Designing a minibinder against a carboxymuconolactone decarboxylase family protein

The target is a carboxymuconolactone decarboxylase family protein from Microbacteriaceae, possibly one domain of a longer chain.

Target sequence: MEPVERLRRLAVDGEHSRSLAPRSLDGRSLALSRIAALIAVGGPEASFGSEVDAAISEGATAEEIVDVLAGVIPVAGMPRAVAAAPKLALALGYDDLLEAD

Starting binder, 68 residues: EEEKKRRRSAVVKLFEKLADIFAEPLEEDPELRSEFADALEAIENSGDLREIIRRFIELFQRLDRALQ

The site spans helical residues from target Ala62 to Leu97 and the loop from Glu99 to Asp101. All structures and binding changes here come from a computational model, not from observation. The starting binder has no reliably predicted docking position. Each round makes swaps in the parent sequence, meaning the best binder so far.

1. Against the starting binder, p.Leu14Pro/p.Ile57Val/p.Gln68Ser is predicted to bind far better. A defined complex appears, with Pro14 in the binder's first helix resting on target Ala62, and Val57 in its third helix on target Ala89 and Leu90. Ser68, in a binder loop, makes no lasting contact. No single swap can take the credit, and all three go forward.

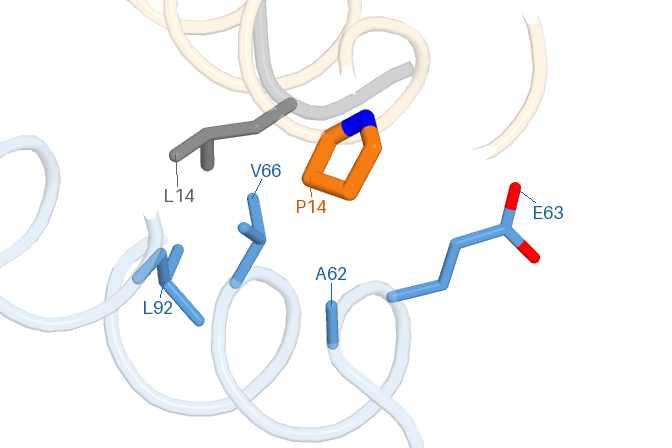
The swap p.Leu14Pro near target Ala62, Glu63, Val66 and Leu92, with the old binder laid onto the new pose (old side chain gray, new one orange, target residues blue). Throughout, dashed lines are the polar contacts of just the one model drawn; the description keeps to bonds found in a majority of the models.

2. The predicted effect of p.Phe22Thr/p.Val57Phe/p.Asp64Gly on affinity is strongly detrimental. Binder Phe22, in the first helix, covers target Leu69, Met78, Ala81, Val82 and Ala85, while Asp64, in the third, touches target Val82 and Ala83. The variant has no dependable pose. Threonine may cover too little, phenylalanine may crowd position 57, and glycine may loosen the helix.

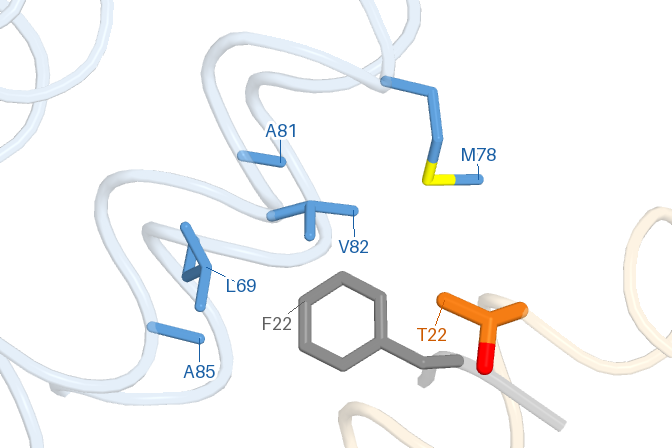
The swap p.Phe22Thr with target Leu69, Met78, Ala81, Val82 and Ala85.

3. In a word, the prediction for p.Lys17Arg is better. Arginine keeps this first-helix position's salt bridge to target Asp67 and its contact with Val66, but leaves Glu63. Binder Ile21 gains target Leu69, while binder Leu63 loses target Val82. Arginine's broad charged group may pair more favorably with the aspartate. The swap joins the parent sequence.

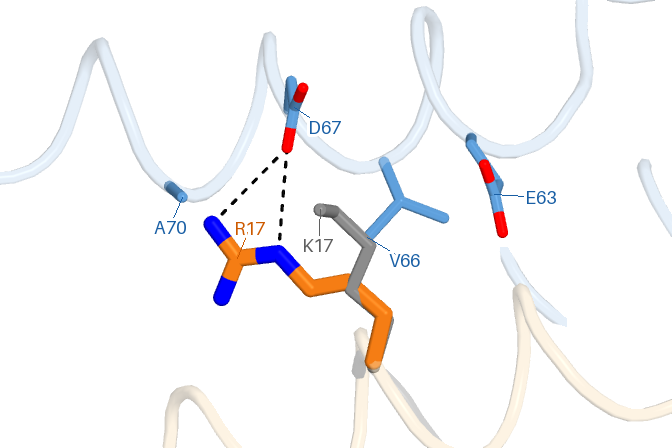
The swap p.Lys17Arg with target Glu63, Val66, Asp67 and Ala70.

4. Given p.Phe15Tyr/p.Ile53Tyr/p.Gln61Leu, the variant is expected to fall far short of the parent sequence in binding. Binder Tyr15 hydrogen-bonds to the backbone of target Ala89 and Gly93 but loses phenylalanine's contact with Leu92. Binder Tyr53 bonds to the backbone of target Leu90 but loses isoleucine's contact with Asp96. Binder position 61 stays on target Pro86. The new hydrogen bonds may not repay the disturbed packing.

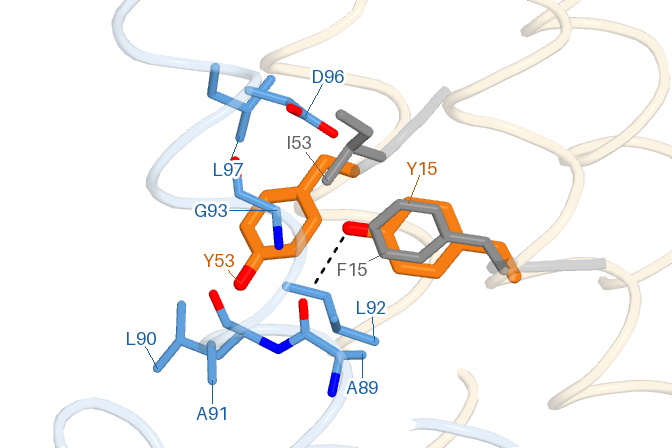
The swaps p.Ile53Tyr and p.Phe15Tyr with target Ala89 through Gly93, Asp96 and Leu97.

5. Compared with the parent sequence, p.Lys13Arg/p.Arg54Tyr/p.Asp64Val is modelled as binding far worse. Binder position 13 keeps its salt bridge to target Glu63, position 54 moves from grazing target Leu97 to lying on Leu90, and position 64 adds target Pro86. Yet binder Phe15, Ile21 and Ile53 each lose a partner, so local gains may come at the expense of the wider fit.

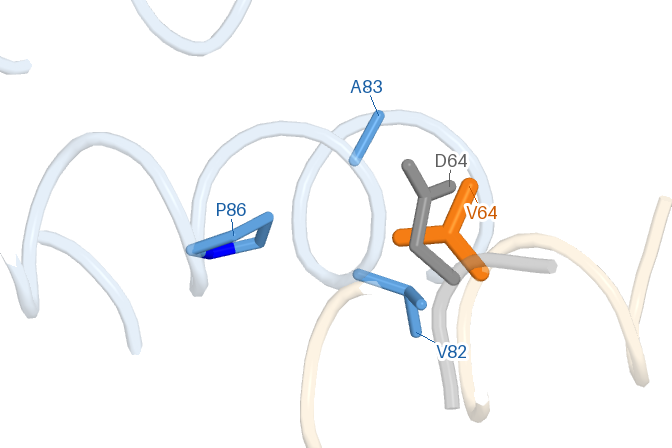
The swap p.Asp64Val with target Val82, Ala83 and Pro86.

6. For p.Pro14Val/p.Ile21Met/p.Gln61Val, the computed effect on affinity is a large loss. In the parent sequence, binder Pro14 meets target Ala62 and Glu63, binder Ile21 meets target Leu69 and Ala70, and binder Gln61 meets target Pro86. The variant cannot be placed reliably, so its contacts offer no explanation.

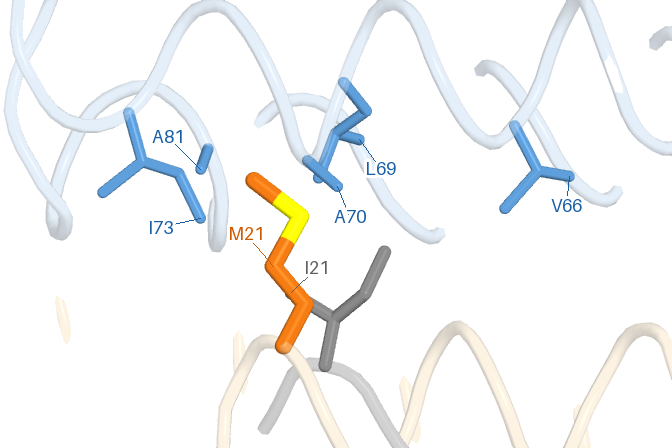
The swap p.Ile21Met near target Val66, Leu69, Ala70, Ile73 and Ala81, with the variant laid onto the earlier pose.

7. Summed up, the forecast for p.Phe15His/p.Phe22Tyr/p.Ile53Val is far worse. The binder docks differently: His15 has no stable partner, Tyr22 touches only target Ala83, and Val53 shifts to target Val66, Ala89 and Tyr94 while keeping Leu97. Adding polar groups to both rings plausibly weakens their hold on nonpolar patches.

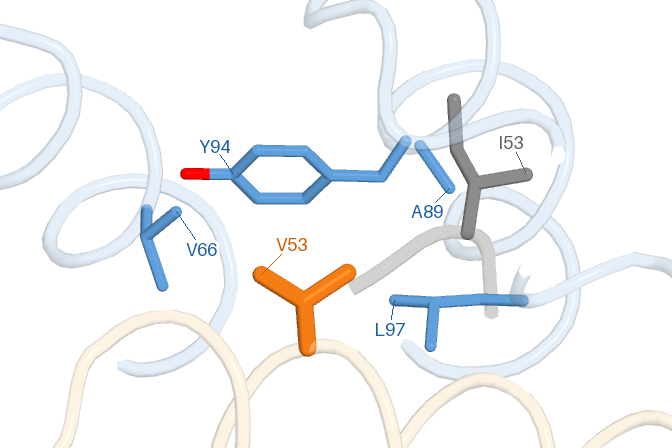
The swap p.Ile53Val with target Val66, Ala89, Tyr94 and Leu97, the old binder laid onto the new pose.

8. With p.Phe22Trp/p.Ile53Leu/p.Val57Thr, binding is expected to fall well below that of the parent sequence. No trustworthy complex emerges. Tryptophan may be too bulky for the patch around target Ala81 and Val82, leucine moves the branch point at binder position 53, and threonine brings a hydroxyl to where valine meets target Ala89 and Leu90.

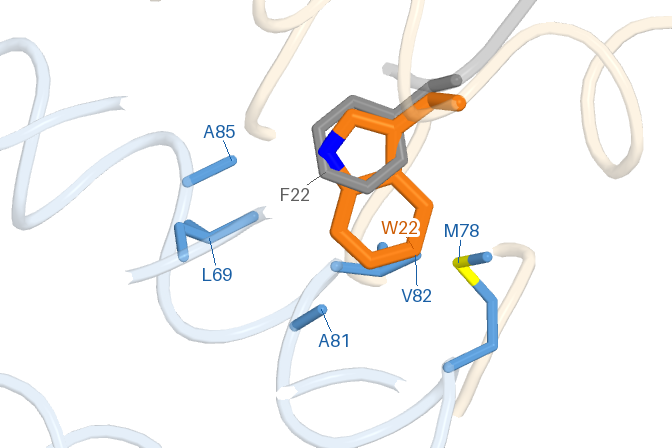
The swap p.Phe22Trp near target Leu69, Met78, Ala81, Val82 and Ala85, with the variant laid onto the earlier pose.

9. Set against the parent sequence, p.Asp64Ala gives far worse predicted binding. Alanine keeps target Val82 but not Ala83. Binder Leu18 and Ile21 both leave target Leu69, and binder Phe15 trades target Leu92 for Gly93. These scattered shifts do not readily explain so large a drop.

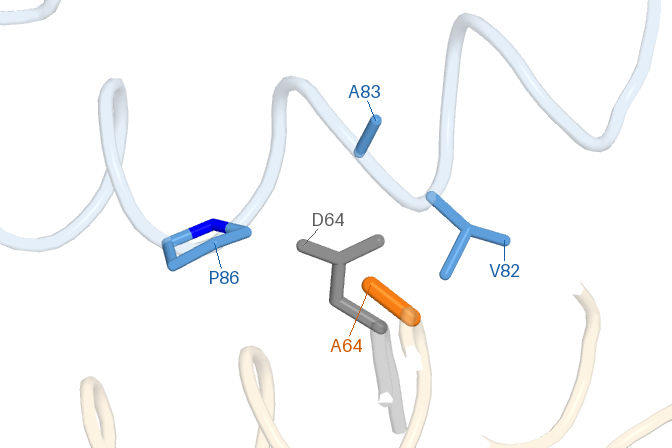
The swap p.Asp64Ala with target Val82, Ala83 and Pro86.

10. The modelled effect of p.Pro14Trp on affinity is detrimental. Tryptophan hydrogen-bonds to the backbone of target Ala62 and spreads over Val66, Leu88, Ala89 and Leu92. Meanwhile binder Phe15 loses target Leu92, and binder Leu18 loses target Leu69 and Ala89. The large ring seems to displace its neighbors, showing that more contact at one position need not help.

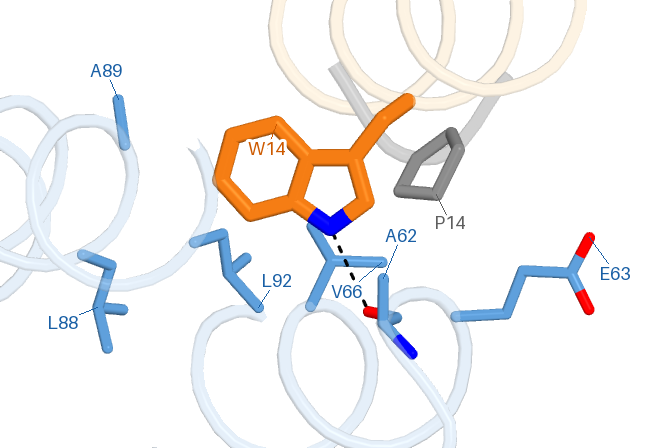
The swap p.Pro14Trp with target Ala62, Glu63, Val66, Leu88, Ala89 and Leu92.

11. The short verdict on p.Pro14Val/p.Phe15Trp/p.Arg54Ser is far worse predicted binding. Binder Val14 only brushes the target, Trp15 keeps target Ala89 but loses Leu92, and Ser54 has no regular partner. Binder Leu18 and Ile21 also lose contacts, suggesting a poorly seated first helix.

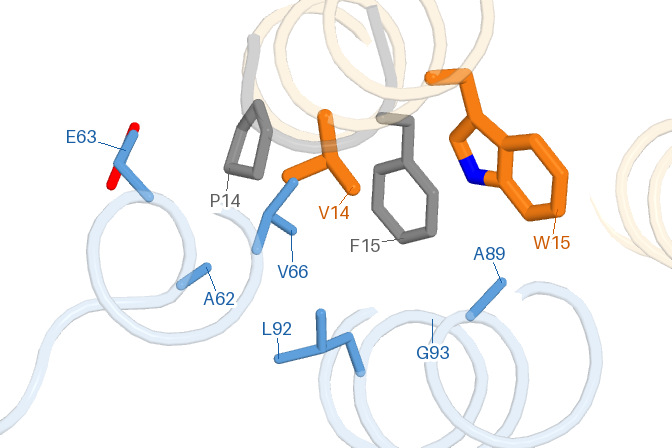
The swaps p.Pro14Val and p.Phe15Trp with target Ala62, Glu63, Val66, Ala89, Leu92 and Gly93.

12. Carrying p.Leu18Ala/p.Ile53Gly/p.Phe60His, the variant is expected to trail the parent sequence by a wide margin. In that parent, binder Leu18 sits on target Val66, Leu69 and Ala89, and binder Phe60 on target Ala85, Pro86 and Ala89. Shrinking two hydrophobic side chains and making another polar probably removes too much packing, and no convincing pose remains.

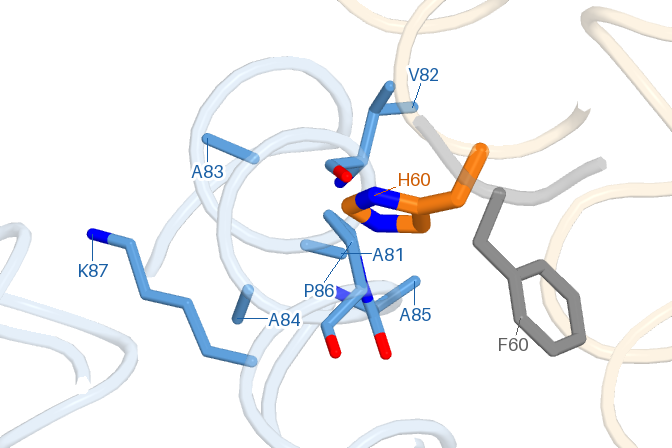
The swap p.Phe60His near target Ala81 through Lys87, with the variant laid onto the earlier pose.

13. Relative to the parent sequence, p.Phe15Met/p.Phe22Arg/p.Val57Leu is predicted to bind worse. The pose changes, with binder Met15 moving to target Pro86, Lys87 and Leu90, and binder Leu57 reaching from target Ala85 to Leu98. Binder Arg22 merely skims target Pro79, perhaps because its charge is unwelcome on phenylalanine's nonpolar patch.

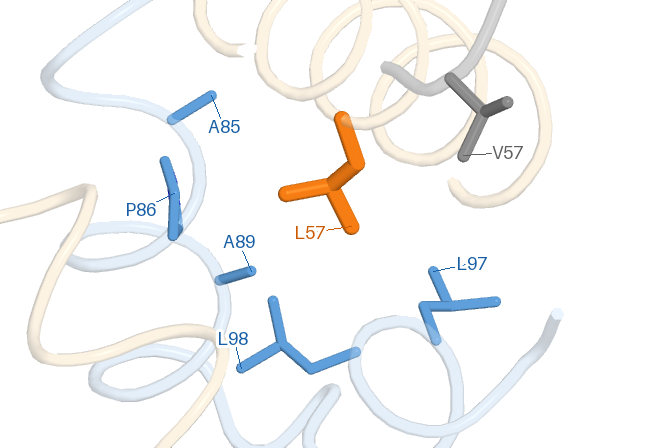
The swap p.Val57Leu with target Ala85, Pro86, Ala89, Leu97 and Leu98, the old binder laid onto the new pose.

14. For affinity, p.Gln61Phe is computed to be detrimental. Like glutamine, the ring touches only target Pro86. Binder Ile53 loses target Asp96, while binder Leu63 gains target Val82. The added bulk finds no new partner, though the contacts leave the cause of the decline unclear.

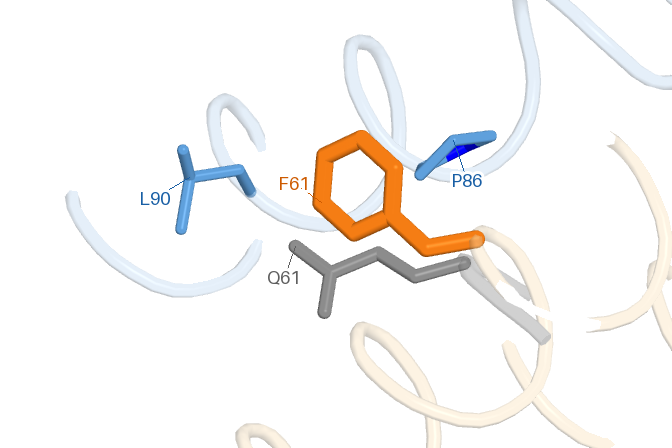
The swap p.Gln61Phe with target Pro86 and Leu90.

15. One word for the predicted binding of p.Leu18Asp/p.Ile53Leu/p.Arg54Gln would be worse. In an altered pose, binder Leu53 moves to target Val66, Ala89 and Tyr94, and binder Gln54 rests on target Leu97. Binder Asp18 keeps none of leucine's contacts, as might be expected of a charge facing a hydrophobic surface.

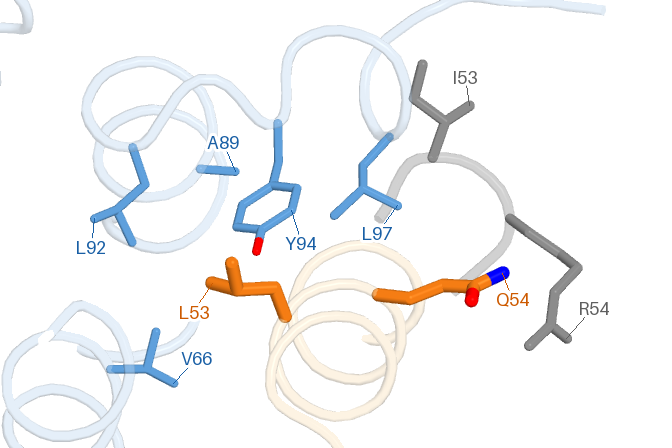
The swaps p.Ile53Leu and p.Arg54Gln with target Val66, Ala89, Leu92, Tyr94 and Leu97, the old binder laid onto the new pose.

16. Given p.Val11Thr/p.Phe22Met/p.Arg50Lys, the variant is expected to surpass the parent sequence in binding. Binder Lys50, in the third helix, keeps arginine's contact with target Leu97 and adds hydrogen bonds to the backbone of Glu99 and Ala100, plus a salt bridge to Asp101. Binder Met22 retains target Ala81 and Val82, and binder Pro25 and Leu63 join it on that valine, although Leu18 and Ile21 leave target Leu69. Binder Thr11 loses valine's faint touch on target Asp96. Engaging the acidic loop may help, but no swap is isolated. All three enter the parent sequence.

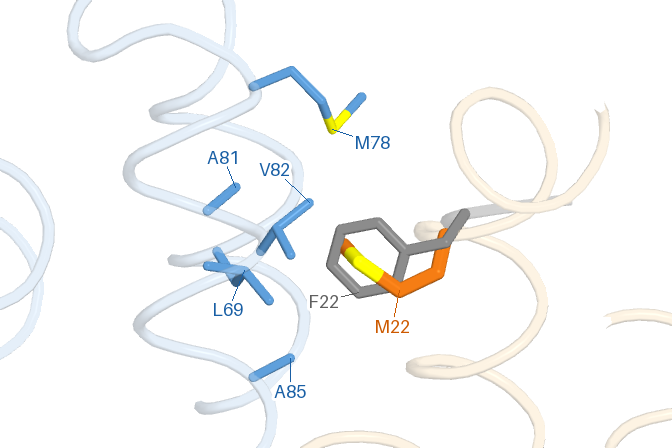
The swap p.Phe22Met with target Leu69, Met78, Ala81, Val82 and Ala85.

17. Against this new parent sequence, p.Val57Ala is predicted to bind far worse. The binder no longer docks reliably. Valine's two extra methyl groups appear necessary to fill the space against target Ala89 and Leu90.

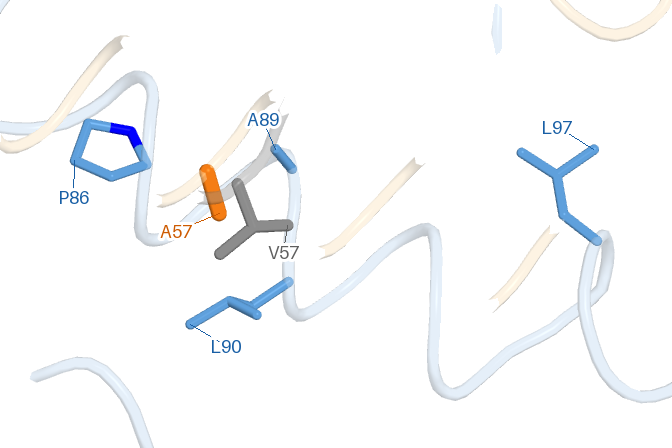
The swap p.Val57Ala with target Pro86, Ala89, Leu90 and Leu97.

18. On the current parent sequence, p.Asp64Ala has essentially no expected effect on affinity and is not kept. Alanine holds target Val82 and exchanges Ala83 for Pro86. Binder Leu18 and Ile21 regain target Leu69, while binder Pro25 and Leu63 lose target Val82. The contrast with round 9 suggests that this swap's cost depends on the surrounding sequence.

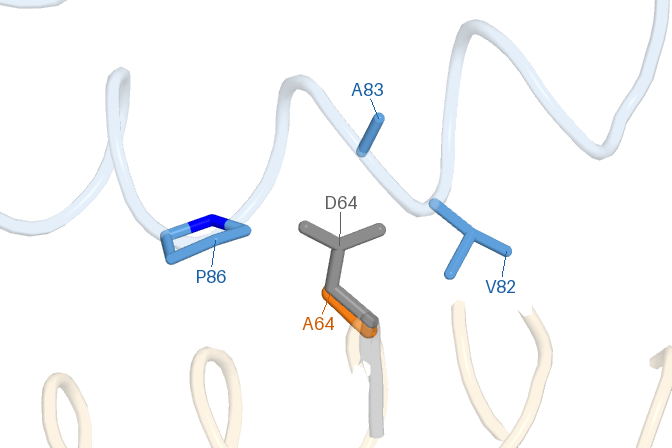
The swap p.Asp64Ala with target Val82, Ala83 and Pro86.

19. In a word, p.Lys50Arg/p.Gln61Glu/p.Asp64Ala is predicted to be neutral, so the parent sequence stands. Binder Arg50 gives up the loop contacts for a hydrogen bond to the backbone of target Leu97. Binder Glu61 stays on target Pro86 but nears the like-charged target Glu45, and binder Ala64 sits as in round 18. The contacts do not explain the tie, which cautions against crediting lysine alone for round 16.

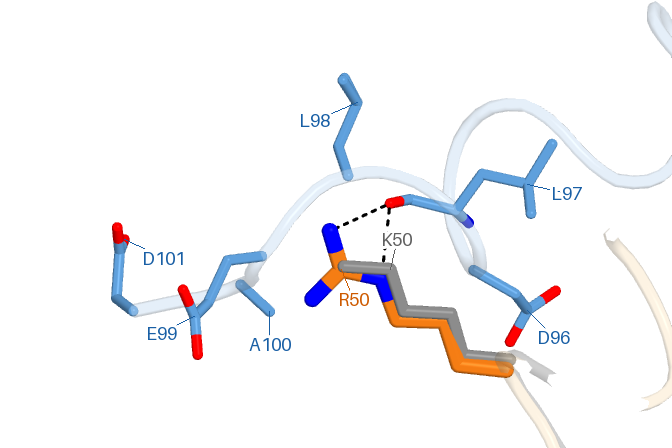
The swap p.Lys50Arg with target Asp96 through Asp101.

The best design comes from round 16 and carries p.Val11Thr/p.Leu14Pro/p.Lys17Arg/p.Phe22Met/p.Arg50Lys/p.Ile57Val/p.Gln68Ser. It has a confidently modelled interface and is predicted to bind far better than the starting binder.

Final sequence: EEEKKRRRSATVKPFERLADIMAEPLEEDPELRSEFADALEAIENSGDLKEIIRRFVELFQRLDRALS

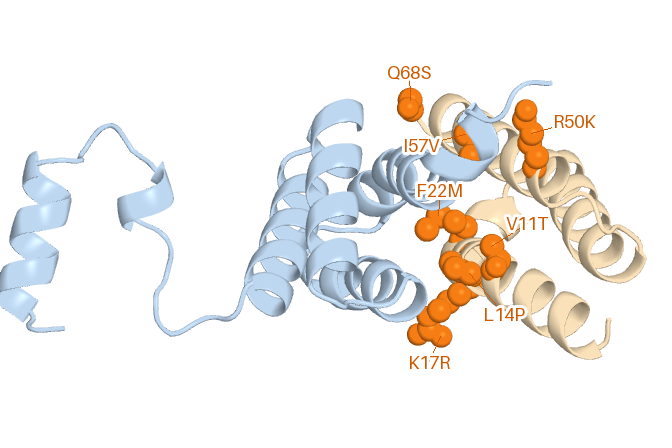
The final complex, with the target pale blue, the binder pale orange and side chains that differ from the start as orange spheres.

The predictions favor a closely fitted, largely hydrophobic face formed by the binder's first and third helices. Binder Phe15, Leu18, Val57 and Phe60 gather around target Ala89, and valine at 57 has direct support over alanine. Binder Met22, Pro25, Leu63, Asp64 and Leu67 surround target Val82, while binder Ile21 covers target Ala70 and binder Ile53 covers target Gly93, Asp96 and Leu97. Positive side chains suit the acidic edges: binder Arg17 pairs with target Asp67, and binder Lys50 with target Asp101, though the lysine's benefit is less certain.

The predictions also favor keeping compact proline at binder position 14 and glutamine at 61 over large rings at either. Judging mostly from combined swaps, they argue against polar, charged or ill-sized replacements at binder positions 15, 18, 22, 53, 57 and 60, and against new contacts that unseat the existing packing.